# A helical minibinder against a bacterial EndoU nuclease domain

The starting design was a 70-residue helical minibinder that laid its third helix across strands and neighboring loops of a bacterial EndoU nuclease domain-containing protein. All structures and effects on binding described here were computed with a model, not measured.

Target sequence: MKEKILQGQRKVPKNELIGGHSSTINNSNTDFAVEVLSNNADGTKNVLFTKQFSDGNISKLKKSTLFPDSWNDEQILNSILEVGNAPAISTRLRDGATWHRKIVNNVEIDVLKIGDNLSSGYPTGTKNAPRPSGF

Starting binder sequence: MKKKKKIENEEDYNEVSDEMLRLANKSPSVSALRKELKEIISSYDPSSKPLLAMIEYLLLRMKLRKEEKQ

Predicted structure:
Amino acid sequence: MKEKILQGQRKVPKNELIGGHSSTINNSNTDFAVEVLSNNADGTKNVLFTKQFSDGNISKLKKSTLFPDSWNDEQILNSILEVGNAPAISTRLRDGATWHRKIVNNVEIDVLKIGDNLSSGYPTGTKNAPRPSGF
Amino acid sequence: MKKKKKIENEEDYNEVSDEMLRLANKSPSVSALRKELKEIISSYDPSSKPLLAMIEYLLLRMKLRKEEKQ
Repeated sequence: MKEKILQGQRKVPKNELIGGHSSTINNSNTDFAVEVLSNNADGTKNVLFTKQFSDGNISKLKKSTLFPDSWNDEQILNSILEVGNAPAISTRLRDGATWHRKIVNNVEIDVLKIGDNLSSGYPTGTKNAPRPSGF
Repeated sequence: MKKKKKIENEEDYNEVSDEMLRLANKSPSVSALRKELKEIISSYDPSSKPLLAMIEYLLLRMKLRKEEKQ
């Protein structure tokens, strides 16, 4: 789960990525190539990026919103846990996943849970973003 | 007269980006990849070229880093 939220998780056997929201996704990190598409008012960034996997393969390009550069991975994970502890806003019918949303340090964060387990956590890039699909 | 390809939807994007990715993973060098990607991009309508150039940049940058790690 930490890898999925932070650096992105490989969708085996494909070269697709799930997640990837850490500020460590930048051009100084030799595992990534990043193009910033836009900067958001809350300090988050909309990017297009690719990752090199340990087998040397290059991932499909992925659009993502990254947490602010000033947020380290510990802050990101703690904020996601805080949001996941808030009351659920809605429950998705197909799998029972719960959607949680809260503003933490000026960043609106979505968290999806299946039972007590985190499924996803990401910044929305704007306040009052659209509901996630299925919620 | 040949009609240039155009990226009009997500399926079109996925098709070309998957082909460019396959070349990035298969090509023997940055030089070879650059030539292959230029040929693909030249087959597209000018309206599609900015997006393709962004994909090209990211793949070439990553390919260069892969060569530097070897």

In the middle of helix 3, binder Leu58 and Met62 covered a patch that included target Ala33, Leu48, Thr50, Ile58 and Leu61, with binder Met54, Ile55 and Leu59 alongside. Toward the end of that helix, Arg61, Arg65, Lys66 and Lys69 reached polar groups in the target's loops. Helix 1 added Asp18, Leu21 and Asn25, which met the target loop running from Ile58 to Lys60. Each mutant was compared with its parent, the best design up to that point.

## Helix 3 across the strands and loops

The first mutant combined L21V in helix 1 with L58R in helix 3 and was predicted to be strongly deleterious. In the parent, Leu21 lay against target Ile58, Ser59 and Lys60, and Leu58 against target Ala33, Val34, Glu35, Leu48 and Leu61. The mutant could not be placed reliably, so its contacts were unknown. Burying a charged arginine in a largely nonpolar patch was a plausible cost, although the shorter valine may also have contributed.

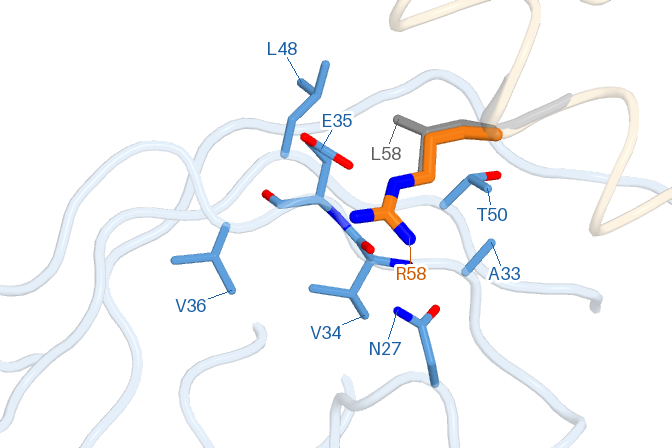
L58R is overlaid on the parent's pose, with the old side chain in gray, the new one in orange and target residues, including Ala33, Val34, Glu35 and Leu48, in blue. These views use one predicted model apiece and draw its polar contacts as dashes; the text follows the consensus of the predictions, so the two can differ.

Pairing I55M with K69Q, both in helix 3, gave a large predicted loss. Binder Ile55 had touched target Leu61, while Lys69 had formed a salt bridge with target Asp31 and hydrogen bonds to target Gln52 and the Thr30 backbone. Glutamine lacks the charge for that bridge, and methionine is more flexible than isoleucine. No dependable pose emerged, and either edit could have been responsible.

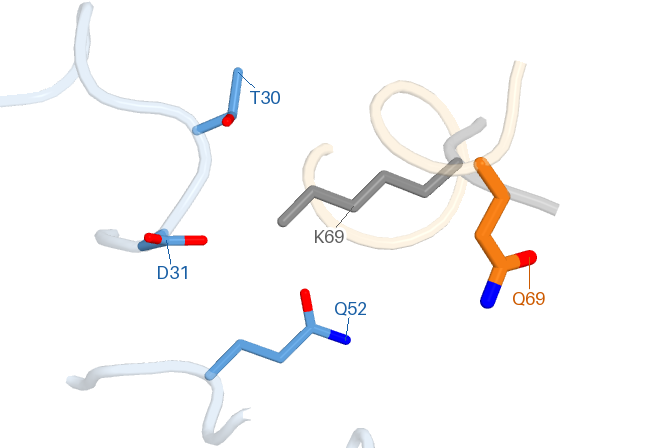
K69Q is superimposed on the parent's pose beside target Thr30, Asp31 and Gln52.

The mutant carrying L59T and K69E was much less likely to bind, by the model. Threonine put a smaller, polar group where binder Leu59 had met target Leu61, and glutamate reversed the charge facing target Asp31. Poorer packing and charge repulsion were both reasonable explanations, but the binding geometry was too uncertain to check them.

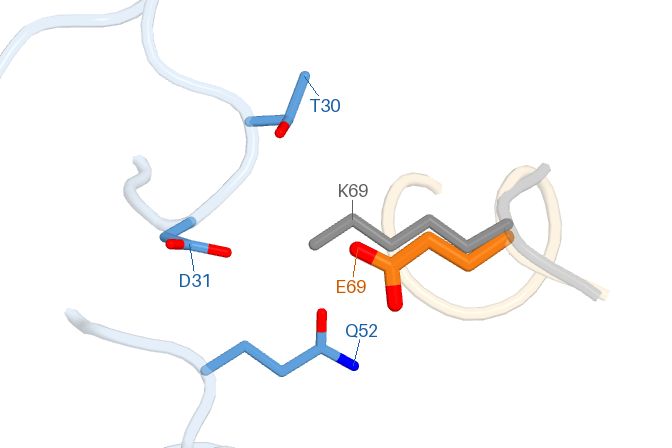
K69E is laid onto the parent's pose near target Thr30, Asp31 and Gln52.

L58V alone was computed to be unfavorable. Valine still reached target Ala33, Glu35 and Leu61 and picked up Thr50, but it gave up Val34 and Leu48. Binder Met54 also lost contact with target Leu48. Since both side chains are hydrophobic, the result suggested that leucine's length and shape mattered, perhaps along with its greater preference for a helix.

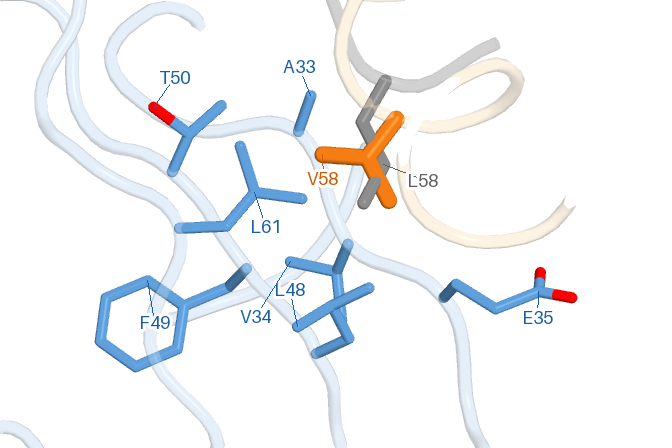
L58V is shown among target Ala33, Val34, Glu35, Leu48, Thr50 and Leu61.

Next, M54S and R65H together were predicted to stabilize the complex greatly. Binder Met54 had rested on target Glu35, Leu37 and Leu48, whereas serine offered its hydroxyl for a hydrogen bond to Glu35. Binder Arg65 had bonded to the backbone of target Asn27, Asn29 and Phe32; the more compact histidine kept the Phe32 bond and the packing against Thr30. Nearby, binder Lys66 shifted its packing from target Gly56 to Ile58, and Lys69 lost its bond to target Gln52. A polar partner may have suited the acidic Glu35 better, but neither edit was tested alone. Both were carried forward in the new parent.

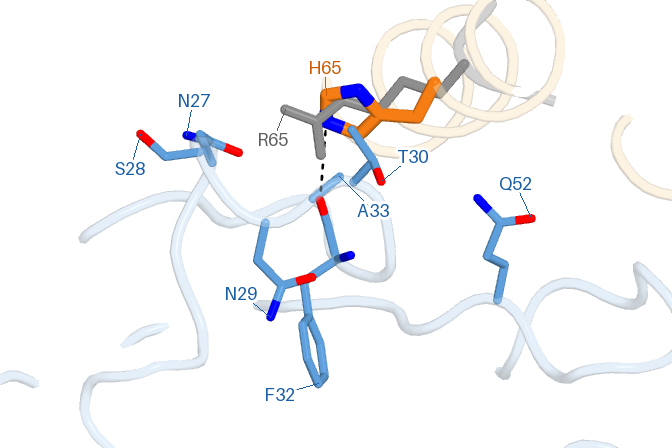
R65H appears with target residues including Asn27, Asn29, Thr30 and Phe32.

## The salt bridges at the edges

D18E in helix 1, made with L33I in helix 2, was predicted to be deleterious. The longer glutamate preserved the salt bridge to target Lys60 and added packing against it, and binder Lys69 regained its bond to target Gln52. Binder position 33 had no lasting contact with the target in either form. The contacts therefore did not explain the loss, which might have arisen within the binder's own fold.

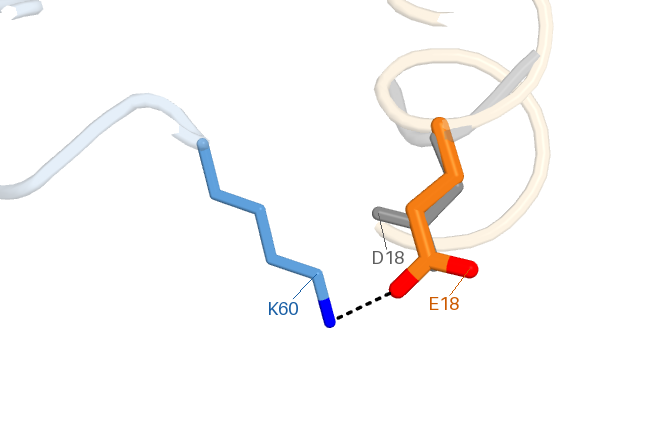
D18E is drawn beside target Lys60.

K69R was predicted to be neutral. Like lysine, arginine paired with target Asp31 and lay against Thr30 and Gln52, and it added a hydrogen bond to target Thr30. Either positive side chain apparently served this acidic site, with no clear benefit from the extra bond. The parent kept Lys69.

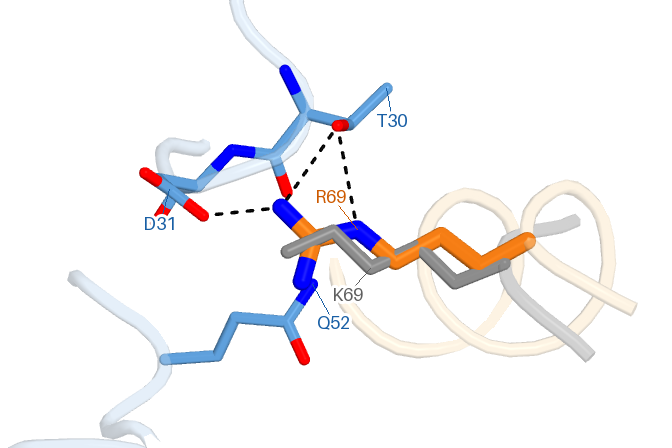
K69R is shown with target Thr30, Asp31 and Gln52.

## The middle of helix 3

The combination of S54G and R61Y was predicted to destabilize the complex. Glycine removed the hydroxyl that had bonded to target Glu35. Tyrosine stayed against target Asn27 but lost arginine's hydrogen bond to it, as well as the contact with target Ala33. Each edit thus removed a polar interaction, and glycine may also have loosened the helix, so the cost could not be assigned to one.

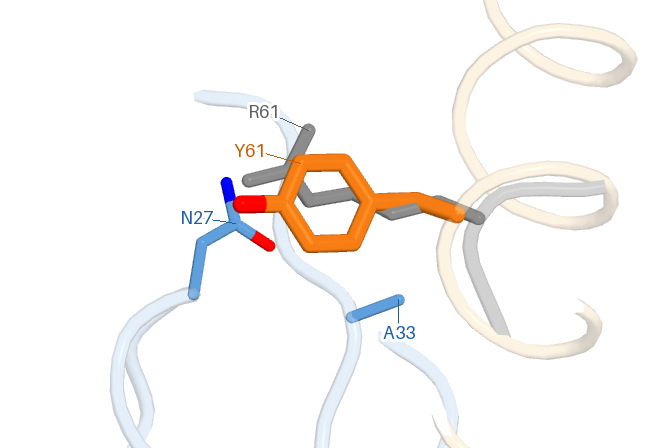
R61Y is pictured next to target Asn27 and Ala33.

Y57L with M62A left predicted binding essentially unchanged. Binder Tyr57 had only grazed the target, and leucine made no persistent contact. Met62 had spanned target Phe32, Ala33, Thr50, Lys51, Gln52 and Ile58, of which alanine retained just Ile58. Elsewhere, binder Leu58 lost target Glu35, Lys66 moved its packing from target Ile58 to Gly56, and Lys69 gained bonds to target Gln52 and the Thr30 backbone. These shifts may have compensated, or methionine may have contributed less than its broad footprint implied. Neither edit was kept.

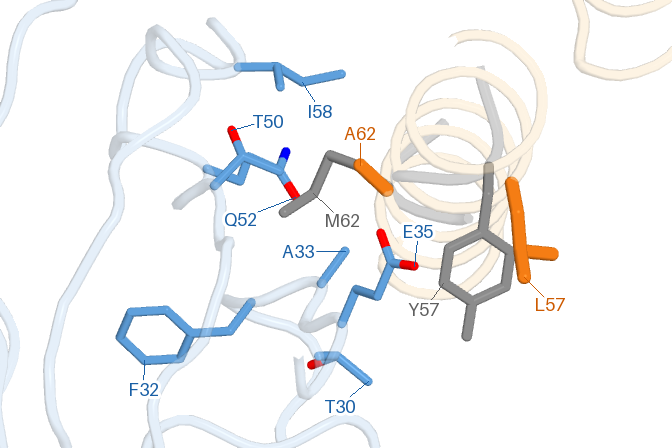
M62A and Y57L are shown with target residues including Phe32, Ala33, Glu35, Thr50, Gln52 and Ile58.

In this parent, R61Q was computed to make little difference. Glutamine maintained the packing on target Ala33 while losing both the hydrogen bond and the packing with target Asn27. Reaching Asn27 seemed dispensable in this setting, but Arg61 stayed in the parent.

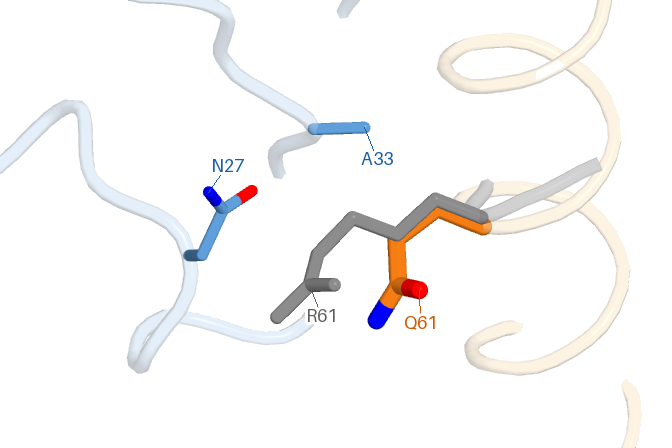
R61Q is drawn with target Asn27 and Ala33.

## Around the hydrophobic patch

Y13L, in helix 1, produced a large predicted loss. Binder Tyr13 had made only glancing contact with target Leu48 and Leu61, and leucine made none that lasted. Binder Asn25 also stopped packing against target Ile58. Such small changes hardly accounted for the outcome, which suggested that tyrosine helped to support or position the binder's helices.

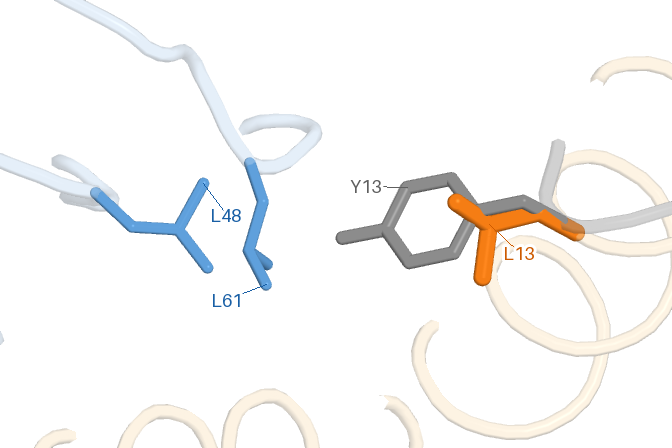
Y13L appears with target Leu48 and Leu61.

K66Q, near the end of helix 3, was predicted to be beneficial. Glutamine preserved lysine's hydrogen bond to the backbone of target Gly56 and its packing on target Ile58, and added a hydrogen bond to target Gln52. An amide can both donate and accept hydrogen bonds, which probably suited these uncharged polar partners. This mutant became the parent.

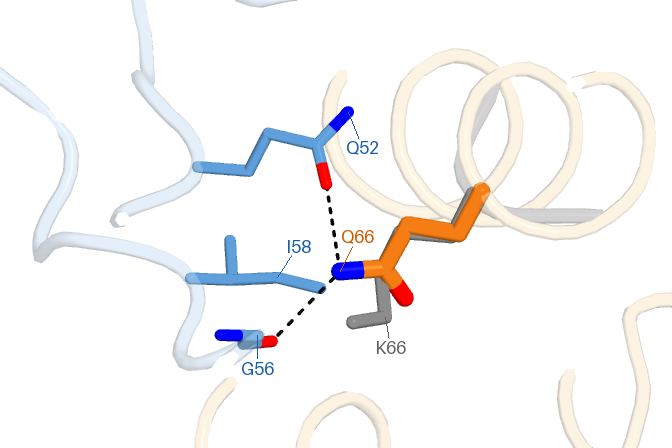
K66Q is shown beside target Gln52, Gly56 and Ile58.

R61Q was then tried in the parent containing Gln66, where it was computed to be unfavorable. The interactions with target Asn27 disappeared as before, but now glutamine also scarcely reached target Ala33. That weaker packing may explain why an edit tolerated in one parent carried a cost in the next. Arg61 was retained.

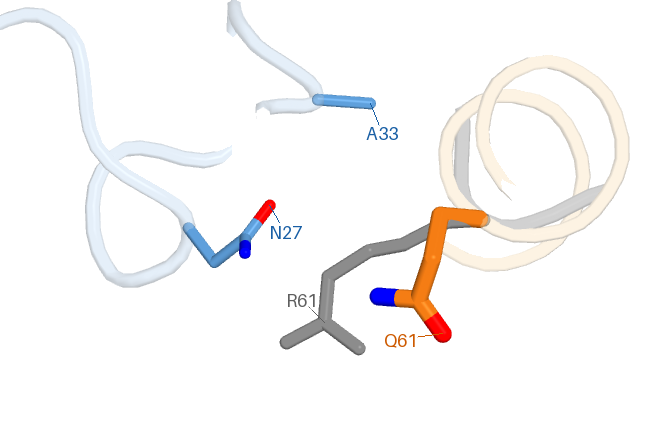
R61Q is viewed alongside target Asn27 and Ala33.

S54M and H65R, which restored the starting residues at both positions, were predicted to destabilize the complex severely. Methionine lost serine's bond to target Glu35 and only brushed target Ala33. Arginine held no stable contact, where histidine had engaged target Thr30 and Phe32. Binder Met62 also lost target Lys51, and Gln66 lost its bond to target Gln52. The restored residues did not recover their original contacts, suggesting a shift in how the binder sat. This supported Ser54 and His65 as a pair, without separating their effects.

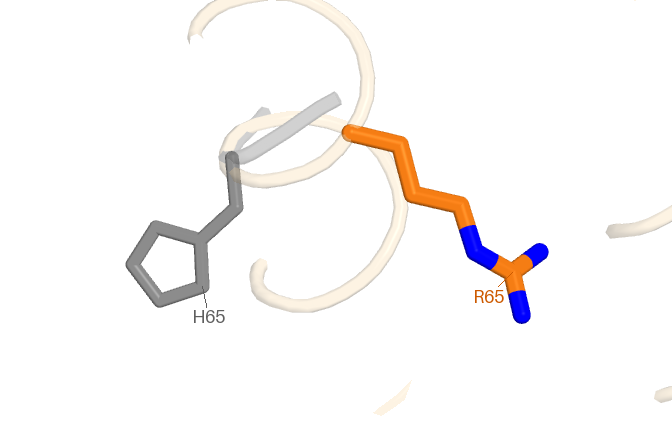
H65R is shown with the parent laid onto the mutant's pose and no target residue near enough to draw.

In helix 1, L21I with N25A made the binder less likely to bind, by the model. Isoleucine kept target Lys60 but exchanged Ile58 and Ser59 for Leu61. Alanine could not reproduce asparagine's hydrogen bond to the backbone of target Ile58. On helix 3, Tyr57 gained packing on target Glu35, while Arg61 lost its bond to target Asn27 and Gln66 its contact with target Ile58. A looser hold around Ile58 was a likely cause, and both edits could have contributed.

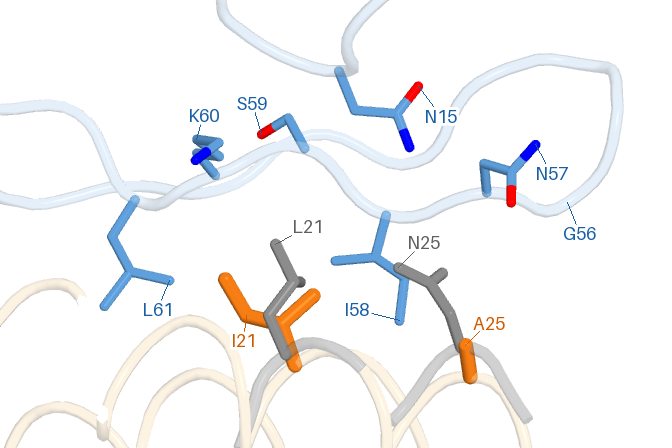
L21I and N25A are drawn with target Asn15 and the segment from Gly56 to Leu61.

## The hydrophobic patch and its neighbors

M62W together with H65N was computed to be highly unfavorable. Despite its size, tryptophan kept only target Ile58 from methionine's footprint. Asparagine preserved the bond to the target Phe32 backbone but lost the packing on Thr30. Binder Tyr57 and Leu58 gained some packing, yet Leu21 lost target Ser59, and the hydrogen bonds from binder Asn25 and Ser54 disappeared. Alanine at position 62 had shed the same contacts in a neutral mutant, so displacement by the bulky ring, or the loss of histidine, seemed a better explanation than the missing methionine contacts.

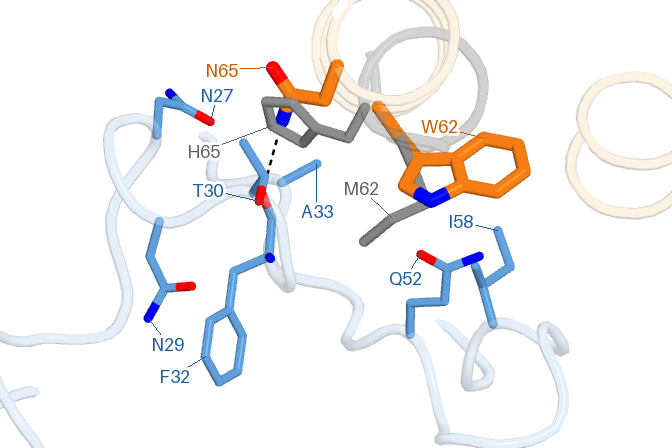
M62W and H65N appear with target residues including Thr30, Phe32, Ala33, Gln52 and Ile58.

For S54G with L58Y, the model gave a large predicted loss. No trustworthy placement was found for this mutant. Glycine could not supply serine's side-chain bond to target Glu35, and tyrosine may have been too large or polar for leucine's site among target Ala33, Leu48 and Leu61. Both mutants containing Gly54 had fared poorly, as had every replacement of Leu58, so either edit was suspect.

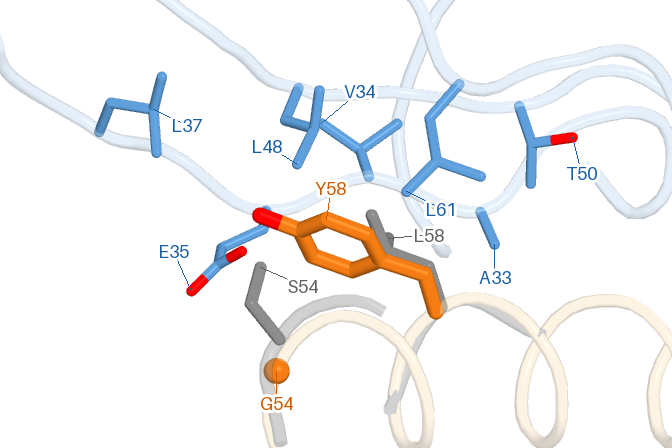
L58Y and S54G are overlaid on the parent's pose near target Ala33, Glu35, Leu37, Leu48 and Leu61.

Y13F was predicted to be strongly deleterious. Removing just the hydroxyl ended this helix 1 residue's faint contact with target Leu48 and Leu61, a change too small to explain the result. Taken with Y13L, it implied that neither hydrophobicity nor an aromatic ring was sufficient. The hydroxyl seemed to matter, possibly through an interaction within the binder.

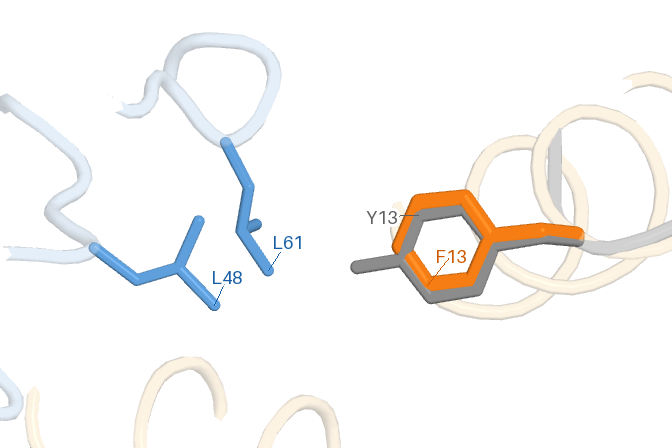
Y13F is pictured with target Leu48 and Leu61.

L59F combined with K69R was computed to be favorable. In the parent, Leu59 had only skimmed target Ile58 and Leu61, whereas phenylalanine packed against both and reached target Thr50. Arg69 preserved the salt bridge to target Asp31 and added a hydrogen bond to target Thr30. The earlier neutral result for K69R pointed toward fuller nonpolar packing by the ring, but that test used a different parent, so the credit remained uncertain. Both edits were kept.

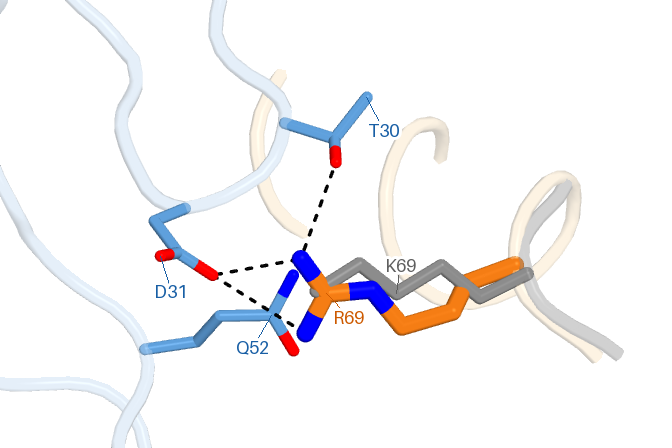
K69R is drawn beside target Thr30, Asp31 and Gln52.

## The interface as a whole

That last mutant was the best design overall. It carried M54S, L59F, R65H, K66Q and K69R, had a confidently modelled interface, and represented a large predicted gain over the start.

Final binder sequence: MKKKKKIENEEDYNEVSDEMLRLANKSPSVSALRKELKEIISSYDPSSKPLLASIEYLFLRMKLHQEERQ

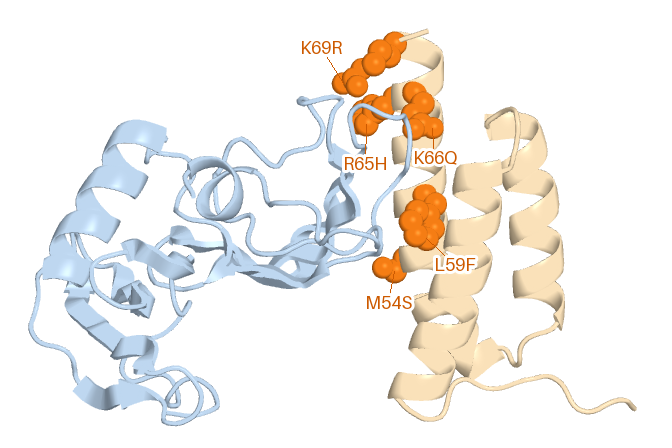
The final complex is shown with the target in pale blue, the binder in pale orange and the side chains that differ from the start as orange spheres.

The predictions favored a helix with a well-fitted hydrophobic center and polar residues on either side. At the center, that meant binder Leu58 on the target's strands and Phe59 against target Thr50, Ile58 and Leu61. Binder Met62 covered a broad area, although alanine was tolerated there alongside Y57L. Around the center, the preferred binder residues were Ser54 for target Glu35, Arg61 for target Asn27, His65 for target Thr30 and Phe32, Gln66 for target Gln52 and Gly56, and a positive side chain at 69 for target Asp31. On helix 1, the predictions favored keeping Asp18, Leu21 and Asn25 against the target's Ile58 to Lys60 loop, and Tyr13 despite its slight contact.

The clearest changes to avoid, each tested alone, were replacing binder Tyr13 with leucine or phenylalanine, shortening Leu58 to valine, and exchanging Arg61 for glutamine once Gln66 was present. Paired edits also argued, less directly, against a charged or bulky residue at binder position 58, glycine or methionine at 54, tryptophan at 62, and removing or reversing the positive charge at 69.